Side-chain changes in a minibinder against a nucleotidyl transferase domain protein

The target is a polymerase nucleotidyl transferase domain-containing protein from Microbacteriaceae, represented by this sequence: MSEVIPVGEARAALTTTLRGFRSEPEDAEPVVIGSHRRPEAVLLPYAQYRALVDGRDDETADGSVQHLLPELRRLGGVIASLGRANHVADIRVFGSIARGDDHEASDVDLLVTPDRDASLFDLAQFEIDLEQLLGRPVDVVSARGLDPARDAAILAEATTL

The starting design is a helical minibinder of 90 residues: SHRRVMREAVEELLETMLGFSEEEIIETAKEAAGDEPKTYRDLLALLVGKSILKKNGSLTEKEFEFYVSIIEDNFEAFYNFYYKLRAKLQ

Co-folded model of the target and the binder:
Amino acid sequence: MSEVIPVGEARAALTTTLRGFRSEPEDAEPVVIGSHRRPEAVLLPYAQYRALVDGRDDETADGSVQHLLPELRRLGGVIASLGRANHVADIRVFGSIARGDDHEASDVDLLVTPDRDASLFDLAQFEIDLEQLLGRPVDVVSARGLDPARDAAILAEATTL
Amino acid sequence: SHRRVMREAVEELLETMLGFSEEEIIETAKEAAGDEPKTYRDLLALLVGKSILKKNGSLTEKEFEFYVSIIEDNFEAFYNFYYKLRAKLQ
């Protein structure tokens, strides 16, 4: 039932949304606003915005090779909201980013659990939304398609955002 | 870019179309395209893909790349077409 929220609905719920942000500023889920499943804006708690800005400044000032996992975790609420808009949940990262050996050209490998009535078009839309958000290629894999014996390495390294 | 999920979505769409007549597909394509003639022509290209899948059981790599390409160029229209078509399975 989560969707990209139309402007009128977002406006009507604004006071309740801000109350929720105030009560759980680190854990309240961002609201994705837009039309026809197209994300156009994100409303997020100010504390989460500050964490994103402060995290980027710290990593830039460090001067070391930048790995993406910490940034993905700071975006965890936004990523989860986009997931719900596309009928996916339980979003985990695997591959080079999960192992900490990613580089600038690395794809973002995500393991997701689609809802019962989700389609492959919903997963494709989620990939598109995340590529827009992250500015990098994203590869989404459904947990339903994994074989615990053959895909044990993916399941073992996958970690939640 | 050309993702595994997008390729699988193309396959799912064409396989779903096997359960519908050409008339039903054309009607649904008109609904999804509205007043956009290029969108309508792109959706109708799926009829060729359906015919290939019915005759051969699969598409070639080149044929998949073609459909992935046109779907990526207008994903919203193909998303809407798929769900309009799926709603008719009730």
């Amino acid at each position: 039932m989560s969707e990209v929220i139309p402007v009128g609905e977002a406006r009507a719920a604004l006071t309740t949304t801000l109350r929720g942000f105030r009560s759980e500023p680190e854990d309240a889920e961002p609201v994705v606003i837009g039309s026809h499943r197209r994300p156009e804006a994100v409303l997020l708690p100010y504390a989460q915005y500050r964490a994103l800005v402060d995290g980027r400044d710290d990593e830039t000032a460090d001067g070391s090779v930048q790995h993406l996992l910490p940034e993905l975790r700071r975006l965890g609420g936004v990523i989860a909201s986009l997931g719900r808009a596309n009928h996916v949940a339980d979003i985990r990262v695997f591959g080079s980013i999960a192992r900490g050996d990613d580089h600038e050209a690395s794809d973002v490998d995500l393991l997701v659990t689609p809802d019962r009535d989700a389609s492959l078009f919903d997963l494709a839309q989620f990939e598109i939304d995340l590529e827009q958000l992250l500015g990098r290629p994203v590869d989404v894999v459904s947990a339903r398609g994994l074989d615990p014996a053959r895909d044990a390495a993916i399941l073992a390294e996958a970690t939640t955002l | 870019s050309h993702r595994r999920v997008m390729r699988e979505a193309v396959e799912e769409l064409l396989e779903t179309m096997l359960g519908f007549s050409e008339e039903e597909i054309i009607e649904t394509a008109k609904e999804a395209a509205g007043d956009e003639p290029k969108t309508y022509r792109d959706l109708l290209a799926l009829l060729v893909g359906k015919s290939i899948l019915k005759k051969n059981g699969s598409l070639t790599e080149k044929e998949f790349e073609f459909y992935v390409s046109i779907i990526e160029d207008n994903f919203e229209a193909f998303y809407n077409f798929y769900y309009k078509l799926r709603a008719k399975l009730q």

The site centres on a target helix that exposes nonpolar Leu120, Phe121, Ala124 and Ile128 beside acidic Asp122 and Glu127. Target Asp117 and Ser119 lie in the loop leading into it, with Arg37 and the start of the target chain nearby. The binder meets this surface with its first helix, including Val5, Ala9 and Leu13, and its fifth, including Phe75, Tyr79, Tyr82 and Tyr83. All structures and binding effects here are computed, and only experiments could confirm them.

Round 1 makes the changes V5E, E12D and Y79G. Binder Val5 rests against target Leu123, Ala124 and Glu127, while binder Glu12 hydrogen-bonds to the target backbone at Leu120. Binder Tyr79 lies against target Arg37 and Phe121 and hydrogen-bonds to Asp122. Computed binding goes down sharply, and the starting design is kept. The variant cannot be placed reliably on the target. A charge in a largely nonpolar patch, a shortened hydrogen-bonding group and a missing ring could each contribute.

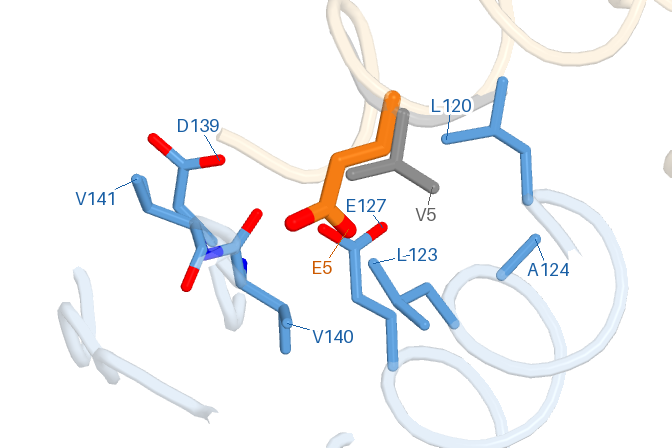
V5E laid onto the earlier pose near target Leu123, Ala124 and Glu127, with the old side chain gray, the new one orange and target residues blue. Here and below, any dashes link polar atoms that lie close in one sampled model; the discussion ignores those that don't recur across predictions.

Round 2 tries R3S, F64I and Y79H. Binder Arg3, in the opening loop, forms salt bridges with target Glu127 and Glu131. Binder Phe64, in the fourth helix, has no lasting target contact, and Tyr79 spans target Arg37, Phe121 and Asp122. The set is predicted to be harmless but offers no gain, so it is not kept. Ser3 hydrogen-bonds to target Glu127, and His79 retains the tyrosine's partners, probably because it too combines a flat ring with a polar group.

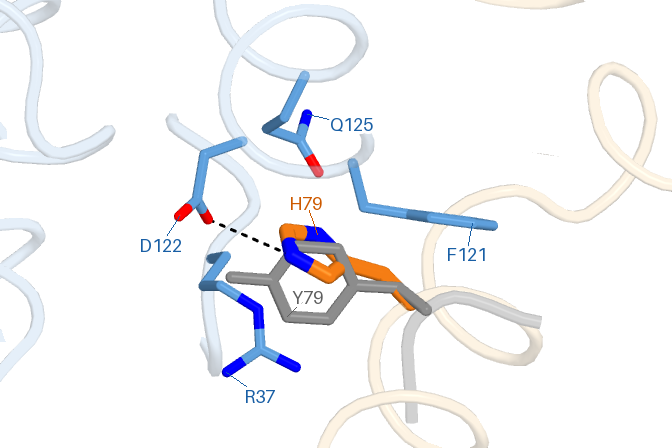
Y79H beside target Arg37, Phe121 and Asp122.

Round 3 changes the fifth helix with E76D and Y82F. Binder Glu76 only grazes target His36, while Tyr82 rests on target Ser119 and Phe121. Computed binding goes up substantially, making this the best design so far. Asp76 forms salt bridges with target Arg37 and Arg38 and a backbone hydrogen bond to Arg37. Phe82 keeps the same neighbours, and binder Tyr79 now reaches target Met1 and the backbone of Ser2. The shorter acid seems well placed for the arginines, although removing the hydroxyl at position 82 may also help.

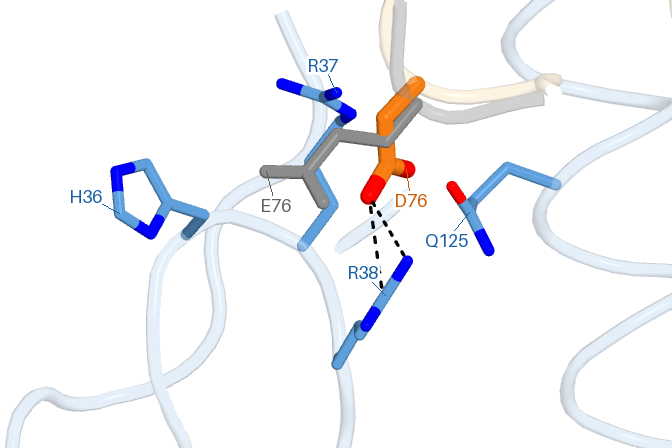
E76D beside target His36, Arg37 and Arg38.

Round 4 introduces F78Q and F82V. Binder Phe78 brushes target Phe121, and binder Phe82 covers target Ser119 and Phe121. The pair is predicted to be very damaging and is dropped. No dependable bound arrangement emerges. Losing both rings may uncover target Phe121, and valine's branched side chain may also suit the helix poorly.

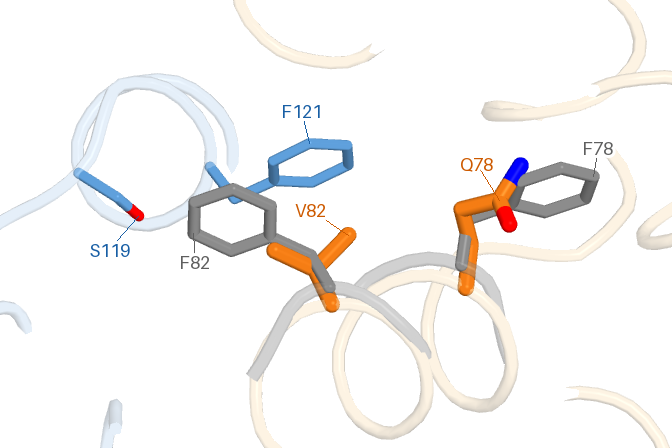
F82V and F78Q laid onto the earlier pose near target Ser119 and Phe121.

Round 5 combines R3S, A33F and N80D. In the best design so far, neither Arg3 nor the second helix's Ala33 holds a steady target contact, while Asn80 hydrogen-bonds to target Arg37. The predicted effect is positive, and all three changes carry forward. Ser3 hydrogen-bonds to target Glu127, Phe33 stays off the interface, and Asp80 forms a salt bridge with target Arg37. Another acid beside that arginine is a plausible cause, though it is not tested alone.

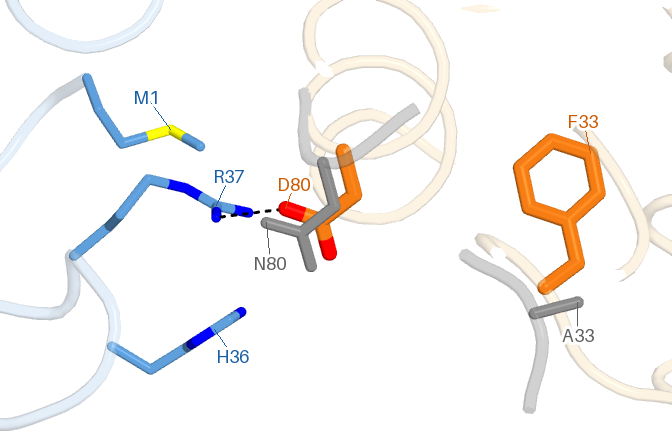
N80D and A33F, with target Met1, His36 and Arg37.

Round 6 tests E8R and Y79D. Binder Glu8 leans on target Leu120, and binder Tyr79 contacts target Met1, Ser2, Arg37, Phe121 and Asp122. In the prediction the variant scores far below the best design so far and is discarded. Its position on the target is uncertain. Aspartate removes the ring and would bring a negative charge near target Asp122, which probably hurts, but the charge reversal at position 8 may share the blame.

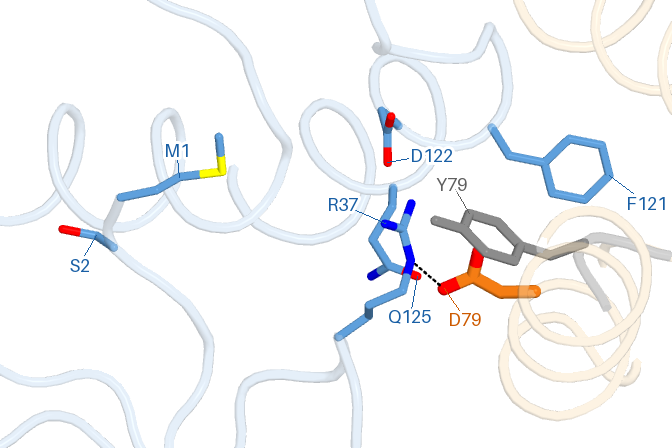
Y79D among target Met1, Arg37, Phe121 and Asp122.

Round 7 makes E8W, F82Y and Y83N. Binder Glu8 touches target Leu120, and binder Phe82 touches target Ser119 and Phe121. Binder Tyr83 lies against target Met1 and hydrogen-bonds to Ser119 and Asp122. Computed binding goes down steeply, so none is kept. Trp8 hardly reaches target Leu120, Tyr82 retains only target Phe121, and Asn83 holds no partner. Asparagine is probably too short to reach where the tyrosine hydroxyl did.

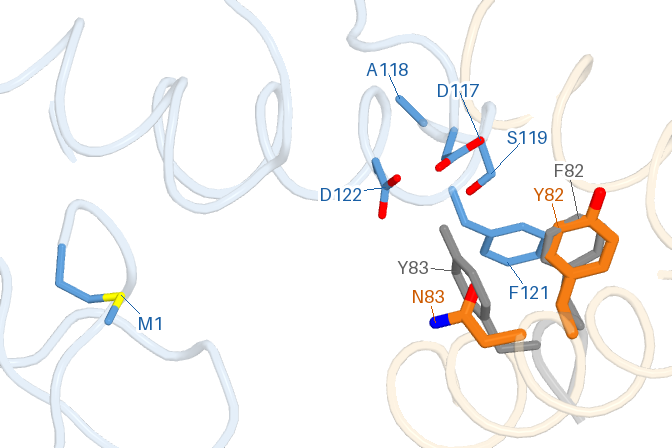
Y83N and F82Y near target Ser119, Phe121 and Asp122.

Round 8 brings together S3R, Y79E and Y83H. Binder Ser3 hydrogen-bonds to target Glu127, while both tyrosines touch target Met1 and hydrogen-bond to Asp122. The predicted effect is strongly negative, and the set is rejected. With no trustworthy model of the complex, the cause is uncertain, but target Asp122 would lose both tyrosine partners and face a like charge.

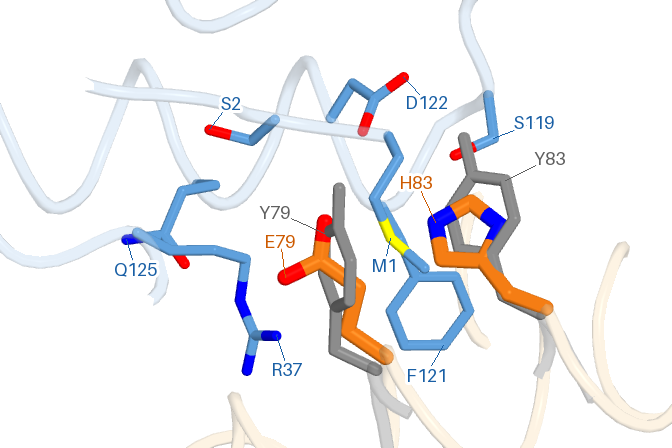
Y79E and Y83H laid onto the earlier pose near target Met1, Ser119 and Asp122.

Round 9 pairs E12H with Y79H. Binder Glu12 hydrogen-bonds to the target backbone at Leu120, and Tyr79 links the target's helix to its Met1 and Ser2. The pair is predicted to be harmful and is left behind. His12 still touches target Leu120 but lacks the hydrogen bond. His79 keeps target Arg37, Phe121 and Asp122 and adds Gln125, yet misses Met1 and Ser2, and binder Asp76 loses its salt bridge to target Arg37. Histidine may cost more than in round 2 because the tyrosine now has more contacts to lose, or E12H may be responsible.

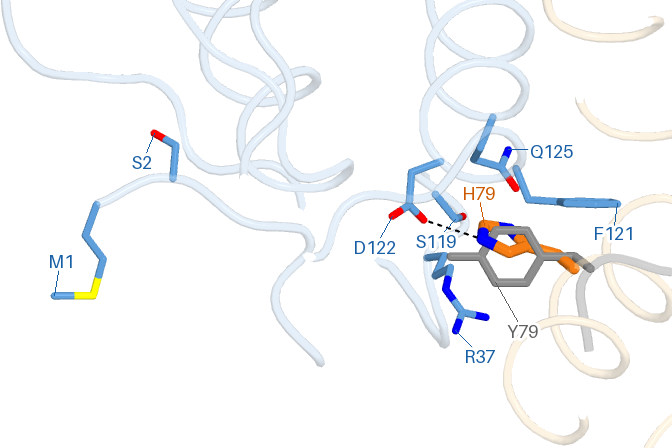
Y79H with target Met1, Ser2, Arg37, Asp122 and Gln125.

Round 10 applies R4L and Y83N. Binder Arg4, in the first helix, touches target Val141, and Tyr83 engages target Met1, Ser119 and Asp122. Computed binding goes down, and neither change stays. Both new side chains lack steady contacts, and binder Tyr79 lets go of target Met1 and Ser2, as it also does in round 7. Tyr83 may therefore help position the neighbouring ring.

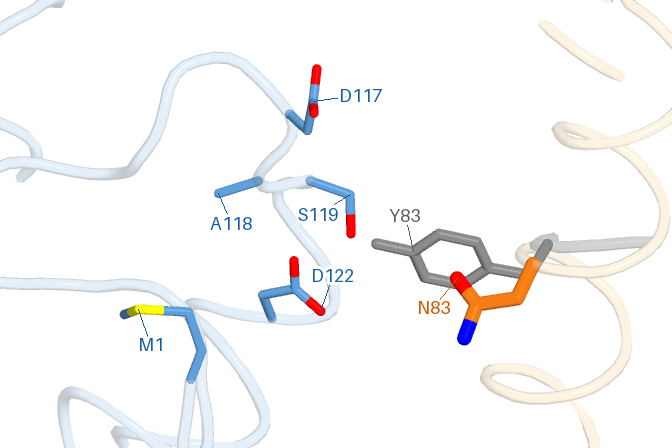
Y83N near target Met1, Ser119 and Asp122.

Round 11 examines F75I and Y79D. Binder Phe75 nestles among target Phe121, Ala124, Gln125 and Ile128, and Tyr79, one turn along, meets target Phe121 and Asp122 among others. The changes are predicted to be severely damaging and are dropped. As in round 6, which shares Y79D, no convincing complex forms, so the cost of the isoleucine itself is unknown.

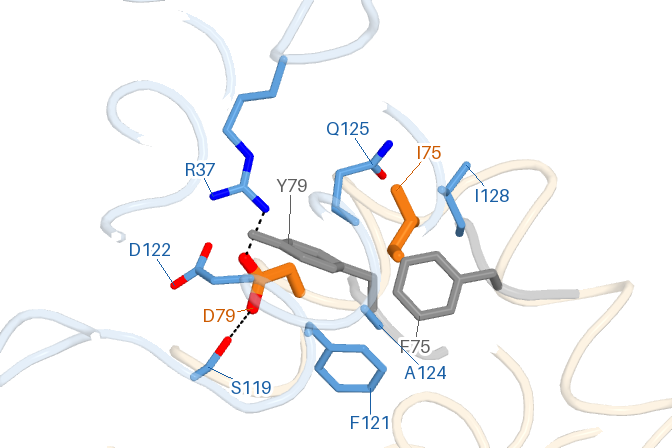
Y79D and F75I beside target Phe121, Asp122, Ala124 and Ile128.

Round 12 makes L18S in the binder's first helix and R41S in its third. Neither old residue has a lasting contact with the target. The pair is predicted to be advantageous and gives the new best design so far. Neither serine engages the target, so the contacts do not explain the gain.

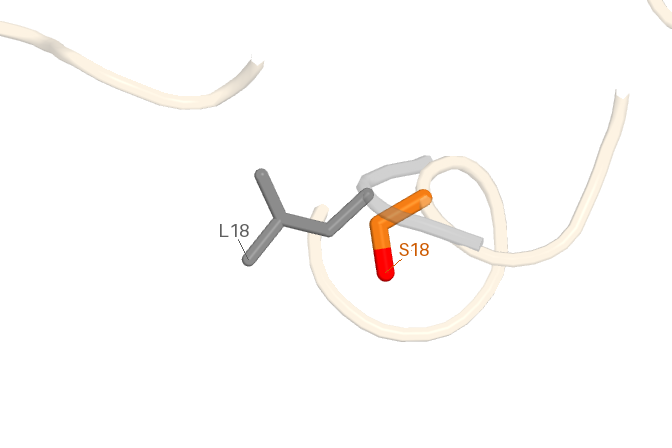
L18S, with no target residue close enough to draw.

Round 13 tries M6F and K88L. Binder Met6 lightly touches target Ala124 and Ile128, while Lys88, late in the fifth helix, has no steady partner. The pair is predicted to be tolerated, with essentially no change, and is not adopted. Phe6 sits more fully against the same target residues, suggesting that extra nonpolar contact here need not bring a benefit.

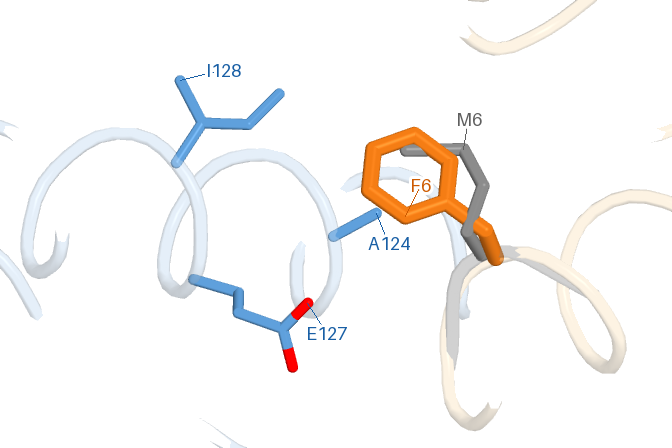
M6F beside target Ala124, Glu127 and Ile128.

Round 14 combines Y83N and R86M. Binder Tyr83 hydrogen-bonds to target Ser119 and Asp122, and binder Arg86 to the target backbone at Asp117. The predicted effect is negative, so the best design so far stands. Asn83 touches only target Met1, and Met86 makes no lasting contact. The lost hydrogen bonds probably loosen this end of the fifth helix from the target loop.

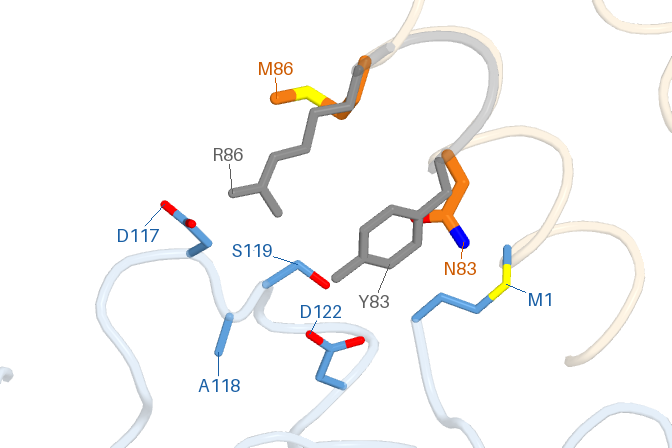
Y83N and R86M near target Asp117, Ser119 and Asp122.

Round 15 introduces Y79H and F82A. Both old rings lie against target Phe121, with Tyr79 also reaching target Met1 and Ser2, and Phe82 reaching target Ser119. The modelled variant scores below the best design so far and is set aside. His79 hydrogen-bonds to target Arg37 and Asp122 but misses Met1 and Ser2, while Ala82 keeps only target Phe121. Binder Glu12 loses its hydrogen bond and binder Asp76 its salt bridge, hinting that smaller side chains let the binder shift.

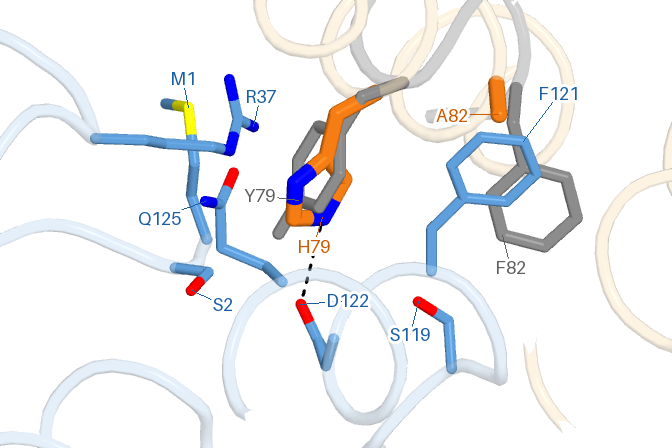
Y79H and F82A among target Arg37, Ser119, Phe121 and Asp122.

Round 16 tests G19K, Y79H and F82E. Binder Gly19, in the first helix, has no steady target contact, while the two rings flank target Phe121. Computed binding goes down greatly, and the changes are rejected. Lys19 finds no partner, His79 again misses target Met1 and Ser2, and Glu82 touches only target Phe121. The first helix also loses part of its hold on target Leu120. The larger drop than in round 15 suggests that a charge suits this aromatic neighbour less than alanine does, although G19K could contribute.

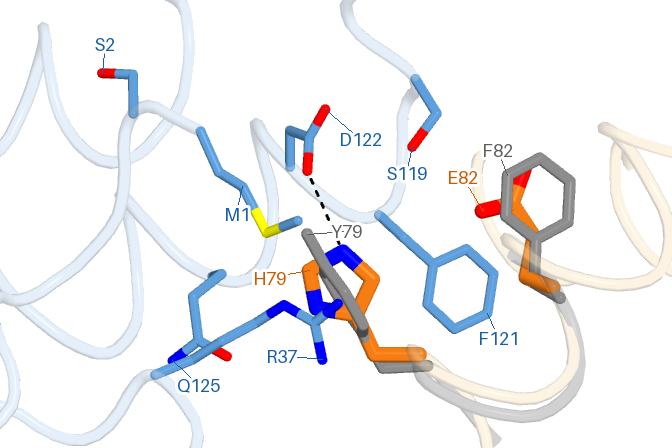
Y79H and F82E among target Arg37, Ser119, Phe121 and Asp122.

The best design overall comes from round 12 and carries R3S, L18S, A33F, R41S, E76D, N80D and Y82F. Its interface is modelled with confidence, and its predicted binding is far above that of the start. Its sequence is: SHSRVMREAVEELLETMSGFSEEEIIETAKEAFGDEPKTYSDLLALLVGKSILKKNGSLTEKEFEFYVSIIEDNFDAFYDFFYKLRAKLQ

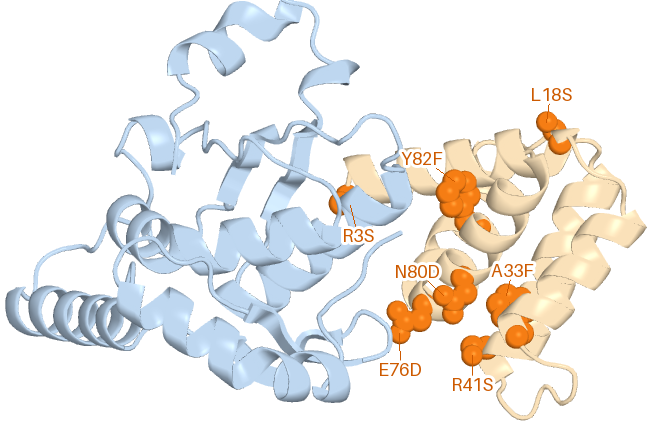
The whole final complex, with the target pale blue, the binder pale orange and side chains that differ from the start as orange spheres.

Against this target, the predictions favor aromatic side chains at binder positions 75, 79, 82 and 83, gathered around target Phe121 and Asp122. Tyrosine suits 79 and 83, where a ring and a hydrogen-bonding tip both find partners, and the best design has phenylalanine at 75 and 82. Aspartates at 76 and 80 complement target Arg37. On the binder's first helix, Val5, Ala9 and Leu13 supply nonpolar contact, while binder Ser3, Glu12 and Arg86 add hydrogen bonds at the edges.

Because the changes come in groups, each single preference is an inference. The predictions most consistently disfavor designs with glycine or an acid at 79, or asparagine at 83. Designs lacking a ring at 82 also fare poorly, and histidine at 79 appears tolerated only where the tyrosine it replaces does not reach the start of the target chain.